# Substitutions in an antibody Fv against a Leptospira molybdopterin synthase sulfur carrier subunit

Target sequence: MEVAVKTFGILKDHFQSDFVLNLESPVRVLDVVDEMRKKKPETSQILEVSLWAVQDKMVGADRIVVEGETVLILPPLSGG

Starting Fv, with heavy (HC) and light (LC) chains each numbered sequentially: VH: QVQLKESGPGLVAPSQSLSITCTVSGFSLTDYDVNWVRQPPGKGLEWLGMITRYGSTYYNSALKSRLSISKDNSKSQVFLKMNSLHTDDTARYYCARQNNVVLDYWGQGTTLTVSS VL: DIQMTQSPASLSASVGETVTITCRASGNTSIIVAWYQQKQGKSPQLLVYYASRLADGVPSRFSGSGSGTQYSLKINSLQPEDFGSYYCQHAWDLPITFGGGTKLEIK

Modelled complex:
Amino acid sequence: MEVAVKTFGILKDHFQSDFVLNLESPVRVLDVVDEMRKKKPETSQILEVSLWAVQDKMVGADRIVVEGETVLILPPLSGG
Amino acid sequence: QVQLKESGPGLVAPSQSLSITCTVSGFSLTDYDVNWVRQPPGKGLEWLGMITRYGSTYYNSALKSRLSISKDNSKSQVFLKMNSLHTDDTARYYCARQNNVVLDYWGQGTTLTVSS
Amino acid sequence: DIQMTQSPASLSASVGETVTITCRASGNTSIIVAWYQQKQGKSPQLLVYYASRLADGVPSRFSGSGSGTQYSLKINSLQPEDFGSYYCQHAWDLPITFGGGTKLEIK
């Protein structure tokens, strides 16, 4: 299953702003985040505090990703 | 303290060029993108363009033939240049720090009047 | 380019009232929408990001909502310091664009 991902803020320094992951169905948002952490371990803290959105809604880590959906990874605003 | 301050000529004749300097403090230009936004008197905000922390530039498509944005990281300065000024370029010009997808700190702005 | 259409353009209200300002995008902005407050003679200040997240230090009487192409800013129990202009902004892609603004005046 191909999962489209879009990153924002500081995550764009570590990942492309838009990319695709190949993951075994069923895919949770958590599985997307875990694959990102595996590929770029230095982002683990940023990913841990990030929010996620699918289909224009904030979602939890247990949300099942449907084929054709894009997962947004939304880090907090950087400090001052 | 994060601060941005614009400095410009104030008054310029039509067809001349504008050069405004944004001096920043409390953050590094290698860590944050900087945007330029203008506001004509009594009107709304218009995005002009930006320079990324890596030095890439992007411009408002309607204005991009006349705009140039650059920076000097070591001097903490961002520069806006605009050629071929018209009277409707009269506005307050702001620089603003981009944090993620928002403009979280703005300068006070500097007024440009384009008049004969 | 995604355009942001903001309404109303102006609004008169009394202290203590609740008001709602709306913003419609010409394309899906996927909650990547912010709201700014600009008091007379001052620079804009961030209020809301990701459509519904309050920026630090913003009073809880402000709230944002929306998804897709429709977004709203609600101000409960208006205070004297809330009068000024409000702008929505998308940052889904470049160029970023602002709504036309809403001037909130004392009735």
């Amino acid at each position: 299953m191909e999962v489209a991902v879009k990153t924002f803020g500081i995550l764009k320094d570590h990942f492309q702003s838009d990319f695709v992951l190949n993951l075994e169905s069923p895919v949770r948002v958590l599985d997307v985040v875990d694959e990102m952490r595996k590929k770029k371990p230095e982002t683990s803290q940023i990913l841990e505090v990030s929010l996620w959105a699918v289909q224009d809604k904030m979602v939890g880590a247990d949300r099942i990703v449907v084929e054709g959906e894009t997962v947004l990874i939304l880090p907090p605003l950087s400090g001052g | 303290q994060v601060q941005l301050k614009e400095s410009g000529p104030g008054l310029v004749a039509p067809s001349q060029s504008l050069s405004i300097t944004c001096t920043v403090s409390g953050f590094s230009l290698t860590d944050y993108d900087v945007n330029w936004v203008r506001q004509p008197p009594g009107k709304g905000l218009e995005w002009l363009g930006m320079i990324t922390r890596y030095g890439s530039t992007y411009y408002n498509s309607a204005l991009k033939s006349r705009l140039s944005i650059s920076k000097d990281n070591s001097k903490s300065q961002v520069f806006l240049k605009m050629n071929s000024l018209h009277t409707d370029d009269t506005a307050r010009y702001y620089c603003a720090r981009q944090n993620n997808v928002v403009l979280d700190y703005w300068g006070q702005g500097t007024t440009l009047t384009v008049s004969s | 380019d995604i355009q942001m259409t903001q309404s109303p353009a102006s609004l008169s209200a009394s202290v203590g009232e609740t008001v709602t300002i709306t913003c419609r995008a010409s394309g899906n902005t996927s909650i990547i929408v912010a709201w700014y407050q600009q008091k007379q003679g001052k620079s804009p200040q961030l209020l809301v990001y990701y459509a519904s997240r309050l920026a630090d230090g913003v009073p809880s009487r402000f709230s944002g909502s929306g998804s897709g192409t429709q977004y709203s800013l609600k101000i409960n129990s208006l205070q004297p310091e809330d009068f000024g202009s409000y702008y929505c902004q998308h940052a889904w892609d470049l160029p970023i664009t602002f709504g036309g603004g809403t001037k909130l005046e004392i009735k």

All structures and binding outcomes here were predicted, and none was measured experimentally.

## Round 1: HC Tyr54 to Gly, Asn99 to Asp and Asn100 to Gly

Predicted affinity was lower than for the starting parent. In CDR-H3, Asp99 added hydrogen bonds to the target's tail, but Gly100 gave up those to the backbone of target Gly9 and Pro75. In CDR-H2, Gly54 lost the bond to target Asp13. Removing two side chains probably outweighed any benefit.

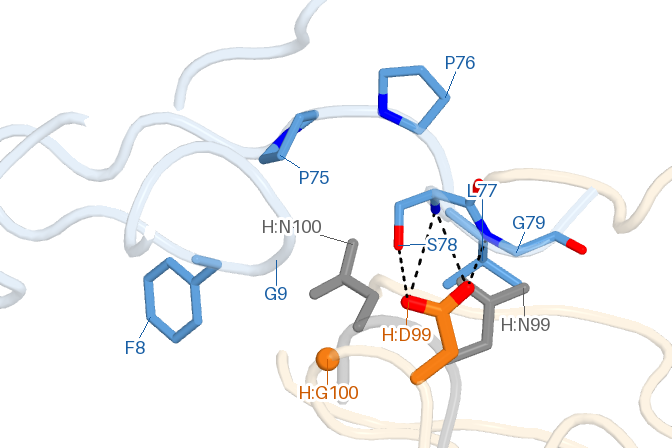
HC Asn99 to Asp and Asn100 to Gly near target Gly9 and Pro75–Gly79, with old side chains gray, new ones orange and the target blue. Here and below, any dashes link polar atoms that lie close in one sampled model; the description keeps to bonds found in a majority of the models.

## Round 2: HC Tyr32 to Val; LC Tyr50 to Met

This pair brought a large predicted loss, and no reliable complex emerged. In the parent, HC Tyr32 (CDR-H1) hydrogen-bonded to target Gly79, while LC Tyr50 (CDR-L2) lay against target Met58 and Leu74 and bonded to the Pro75 backbone. Neither replacement offered a ring or hydroxyl.

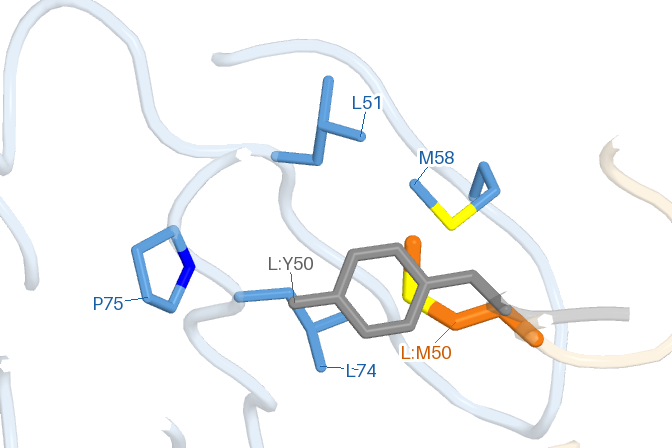
LC Tyr50 to Met beside target Met58, Leu74 and Pro75.

## Round 3: LC Ile32 to Lys, Tyr49 to Phe and Tyr50 to Arg

The variant underperformed badly in silico and could not be placed with confidence. Ile32 (CDR-L1) had rested on target Phe8, and framework Tyr49 on target Leu77. Two positive charges facing this hydrophobic surface were plausibly costly.

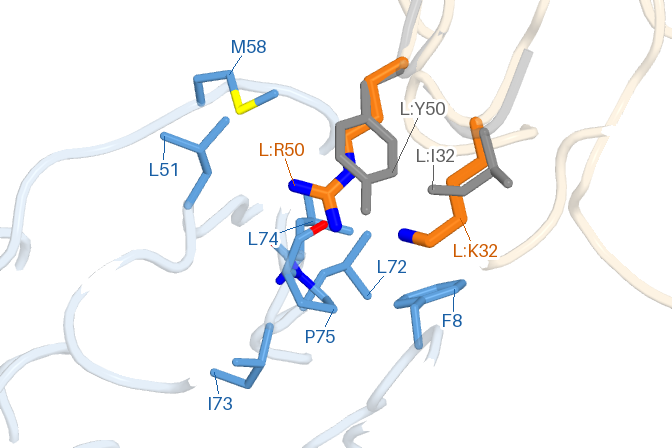
LC Ile32 to Lys and Tyr50 to Arg, overlaid on the parent's pose near target Phe8, Met58 and Leu74.

## Round 4: HC Asn99 to Asp and Val101 to Thr

A predicted gain made this variant the parent. Asp99 kept the backbone hydrogen bond to target Ser78 and added one to Gly79, which HC Arg97 now also bonded. Thr101, similar in shape to valine, still touched target Phe8. A better-anchored tail may have offset the lost bond between HC Asn100 and target Gly9.

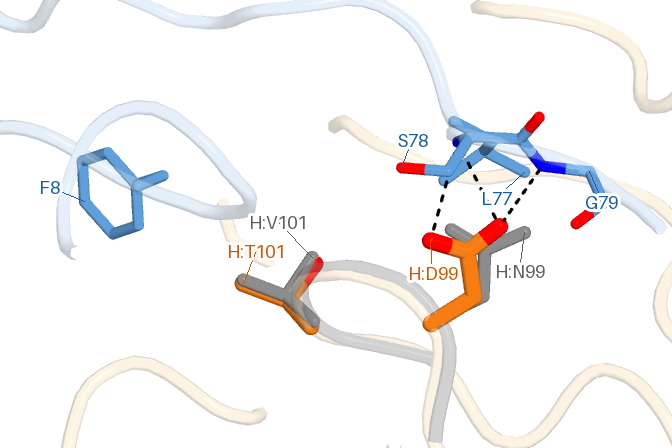
HC Asn99 to Asp and Val101 to Thr with target Phe8 and Leu77–Gly79.

## Round 5: HC Tyr32 to Phe and Asn100 to Gln; LC Thr29 to Ile

Predicted affinity was higher, and all three substitutions were carried forward. The longer Gln100 bonded to the backbone of target Ile10 and Pro76 instead of Pro75, and contacted Gly9, Ile10, Pro75 and Leu77. Phe32 exchanged its hydrogen bond for packing against target Ser78, while position 29 (CDR-L1) remained without steady contact. Glutamine's reach was a plausible contributor, though it was not tested alone.

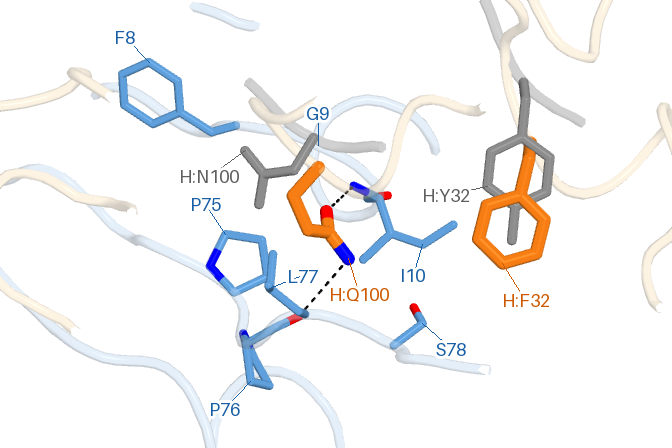
HC Asn100 to Gln and Tyr32 to Phe near target Ile10, Pro76 and Ser78.

## Round 6: HC Asp99 to Tyr; LC Tyr49 to Thr and Tyr50 to Phe

Together these were predicted to be very harmful. Tyr99 bonded to target Pro76 but abandoned the bonds to Ser78 and Gly79, and neighbouring tail contacts disappeared, suggesting a poor fit for the ring. Thr49 still touched target Leu77, whereas Phe50 lacked the hydroxyl to bond with target Pro75.

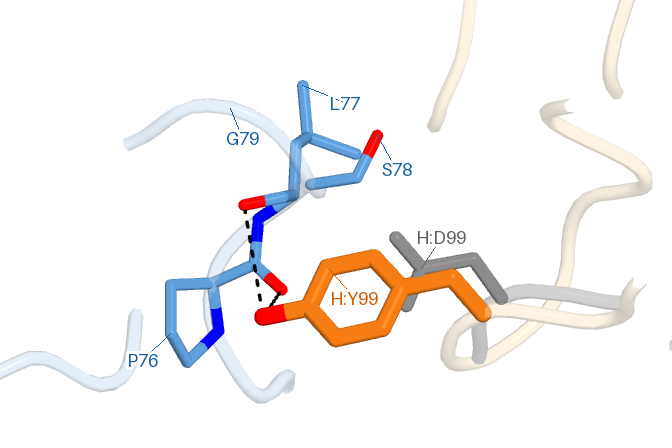
HC Asp99 to Tyr beside target Pro76–Gly79.

## Round 7: HC Arg53 to His, Asp99 to Arg and Val102 to Leu

Predicted affinity fell steeply, leaving no trustworthy binding geometry. Arg53 (CDR-H2) had formed a salt bridge with target Asp13, which a shorter, mostly neutral histidine would struggle to keep. Arg99 reversed the charge facing the tail, and Leu102 enlarged a CDR-H3 side chain already against target Leu77. Any of these could have contributed.

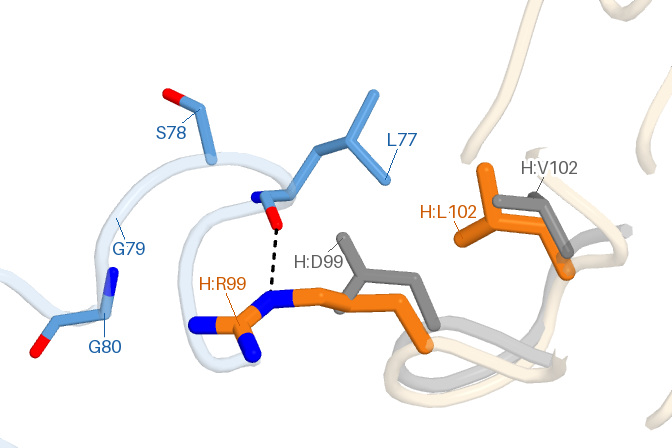
HC Asp99 to Arg and Val102 to Leu near target Leu77–Gly80.

## Round 8: LC Ile31 to Phe, Tyr49 to Asp and Tyr50 to Leu

The result was a large predicted loss with an uncertain pose. Ile31 (CDR-L1) had contacted target Asp56 and Met58, where a ring might have been crowded. Asp49 introduced charge where tyrosine had met target Leu77, and Leu50 could not supply a side-chain hydrogen bond.

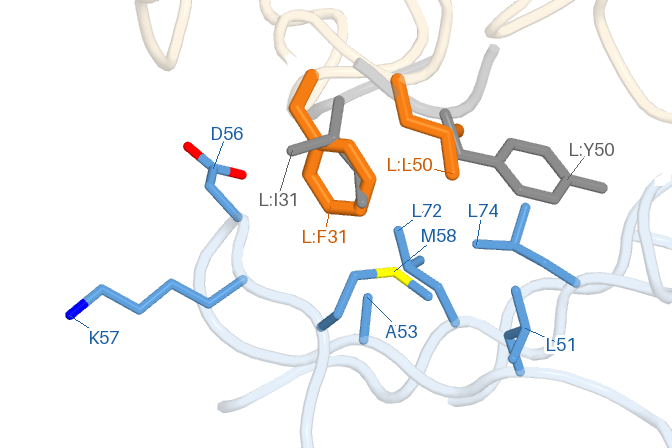
LC Ile31 to Phe and Tyr50 to Leu near target Asp56, Met58 and Leu74.

## Round 9: LC Ile32 to Leu and Arg53 to Leu

This pair was predicted to be harmless but no improvement, so the parent stayed. Leu32 retained target Phe8 and also reached Leu74, while Leu53 (CDR-L2) kept target Met58 but lost Leu51. Aliphatic packing appeared adequate at both positions.

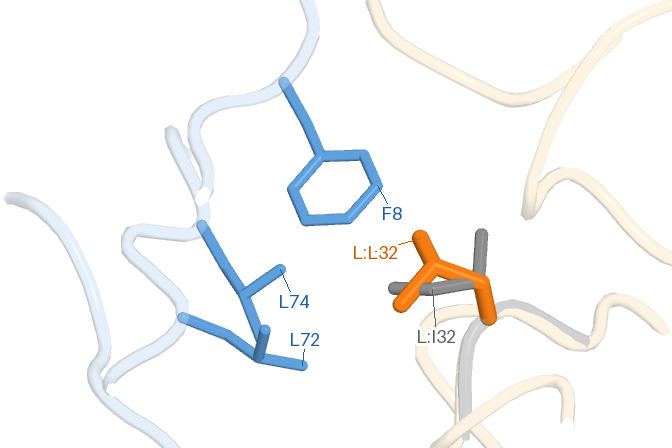
LC Ile32 to Leu with target Phe8, Leu72 and Leu74.

## Round 10: HC Asp99 to Phe; LC Ser30 to Gly and Tyr49 to Phe

The parent far outperformed this variant in silico. Phe99 touched target Leu77 but made none of aspartate's hydrogen bonds, and Gly30 (CDR-L1) lost the bond to target Asp56. Phe49 preserved its packing, so the polar losses seemed the likelier cause.

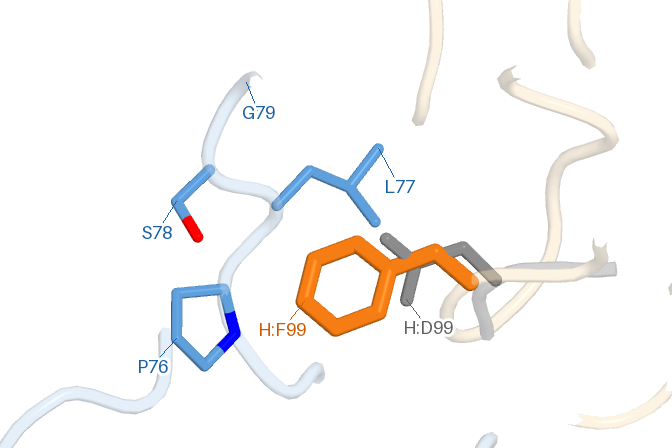
HC Asp99 to Phe beside target Pro76–Gly79.

## Round 11: HC Asp99 to Ala; LC Tyr49 to His and Tyr50 to Trp

Predicted affinity was much lower. Ala99 only grazed target Leu77 and Ser78, while His49 stayed on Leu77. Trp50 spread across target Leu51, Met58, Leu74 and Pro75 but made no hydrogen bond. Broader packing apparently could not compensate for the missing polar anchors.

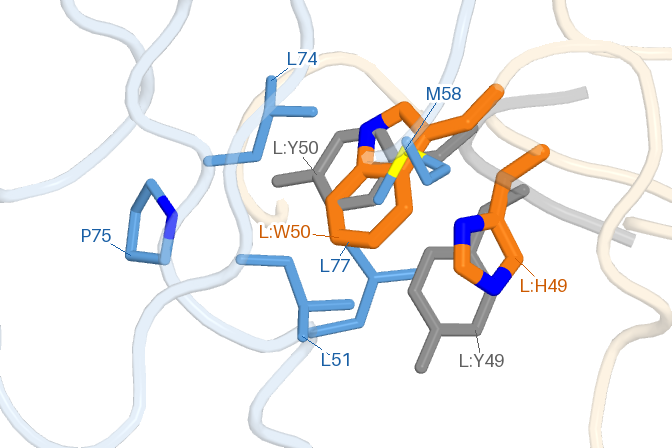
LC Tyr50 to Trp and Tyr49 to His against target Met58, Leu74, Pro75 and Leu77.

## Round 12: HC Gln100 to Ser; LC Asn28 to Gly and Tyr50 to Phe

The combination underperformed the parent in silico. Ser100 bonded to target Pro75 but lost glutamine's wider contacts, presumably because it was too short. Phe50 still packed on target Leu74, without the Pro75 bond. Asn28 (CDR-L1) had only brushed target Asp56, so glycine removed little contact.

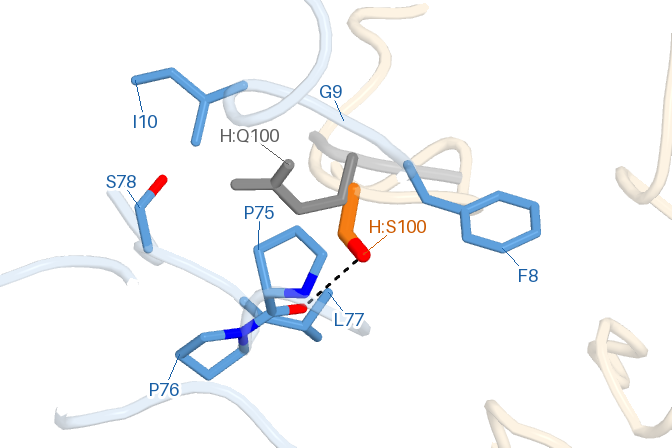
HC Gln100 to Ser near target Gly9, Ile10, Pro75 and Pro76.

## Round 13: LC Ser30 to Tyr, Tyr49 to Phe and Tyr50 to Leu

A severe predicted loss followed, with no dependable model of the complex. Tyr30 put a bulky ring where serine had bonded to target Asp56, and positions 49 and 50 both lost their hydroxyls. Crowding and removal of the bond to target Pro75 were possible causes.

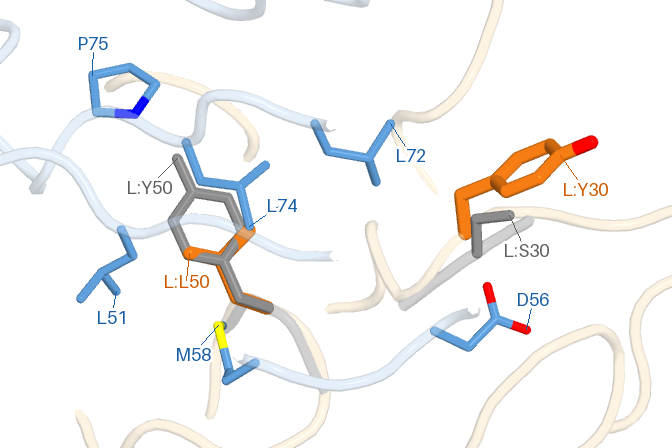
LC Tyr50 to Leu and Ser30 to Tyr, overlaid on the parent's pose near target Asp56, Leu74 and Pro75.

## Round 14: HC Phe32 to Tyr and Gln100 to Gly; LC Ile96 to Leu

These substitutions were predicted to be strongly harmful. Gly100 surrendered glutamine's packing and hydrogen bonds, scarcely reaching target Gly9, and was the most likely cause. Tyr32 bonded to target Ser78, and position 96 (CDR-L3) had no steady contact before or after.

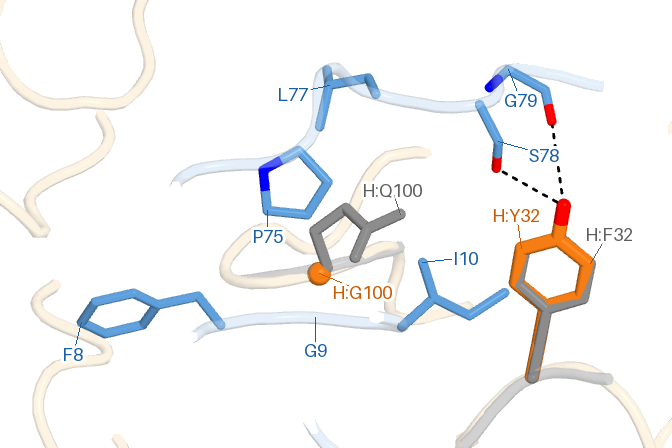
HC Gln100 to Gly and Phe32 to Tyr near target Gly9, Ile10 and Ser78.

## Round 15: HC Tyr54 to Leu and Tyr58 to Glu; LC Leu94 to Asp

The variant outperformed the parent in silico and replaced it. The contacts did not explain why: Leu54 lost tyrosine's packing and hydrogen bond with target Asp13, and neither position 58 (CDR-H2) nor 94 (CDR-L3) steadily touched the target before or after.

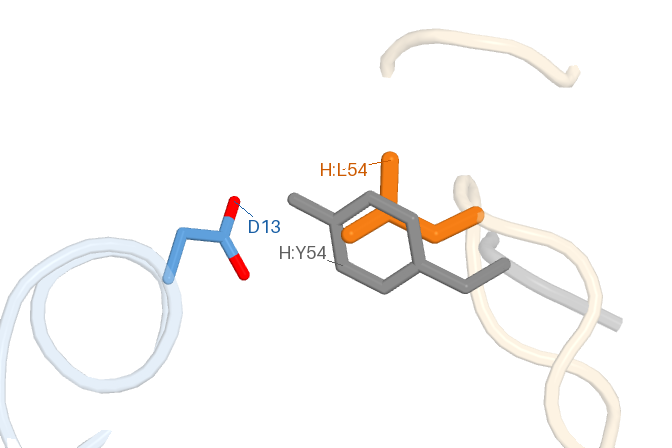
HC Tyr54 to Leu beside target Asp13.

## The final design and the target's preferences

The best design combined the substitutions of rounds 4, 5 and 15, with a confidently modelled interface and far higher predicted affinity than the start.

Final sequence: VH: QVQLKESGPGLVAPSQSLSITCTVSGFSLTDFDVNWVRQPPGKGLEWLGMITRLGSTEYNSALKSRLSISKDNSKSQVFLKMNSLHTDDTARYYCARQDQTVLDYWGQGTTLTVSS VL: DIQMTQSPASLSASVGETVTITCRASGNISIIVAWYQQKQGKSPQLLVYYASRLADGVPSRFSGSGSGTQYSLKINSLQPEDFGSYYCQHAWDDPITFGGGTKLEIK

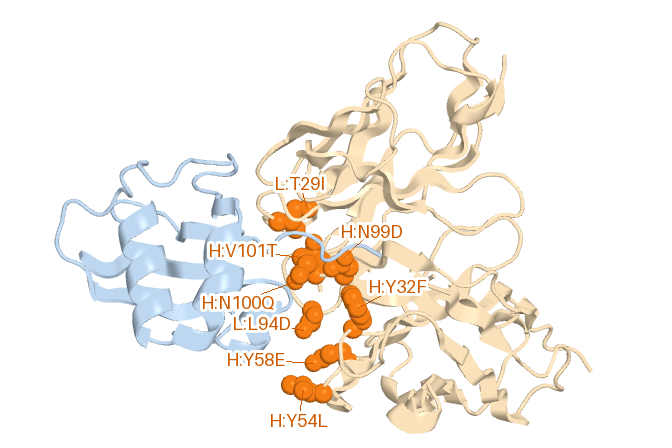
The final complex, with the target pale blue, the binder pale orange and side chains differing from the start as orange spheres.

The predictions favored polar CDR-H3 side chains that bond to the target backbone: HC Asp99, supported by Arg97, at the Ser78–Gly79 tail, and HC Gln100 reaching Ile10 and Pro76. They also favored LC Tyr50, whose ring covered target Met58 and Leu74 while it bonded to Pro75. Uncharged packing partners suited target Phe8 (HC Thr101, LC Ile32 and Trp92) and Leu77 (HC Val102, LC Tyr49). Target Asp13 paired with positively charged HC Arg53, and target Asp56 with small, polar LC Ser30.

Because substitutions always came in groups, individual effects remained inferences. With that caveat, the predictions argued against replacing LC Tyr50, putting aromatic residues, alanine or arginine at HC 99, shortening HC 100 to glycine or serine, and introducing charge at LC 32 or 49.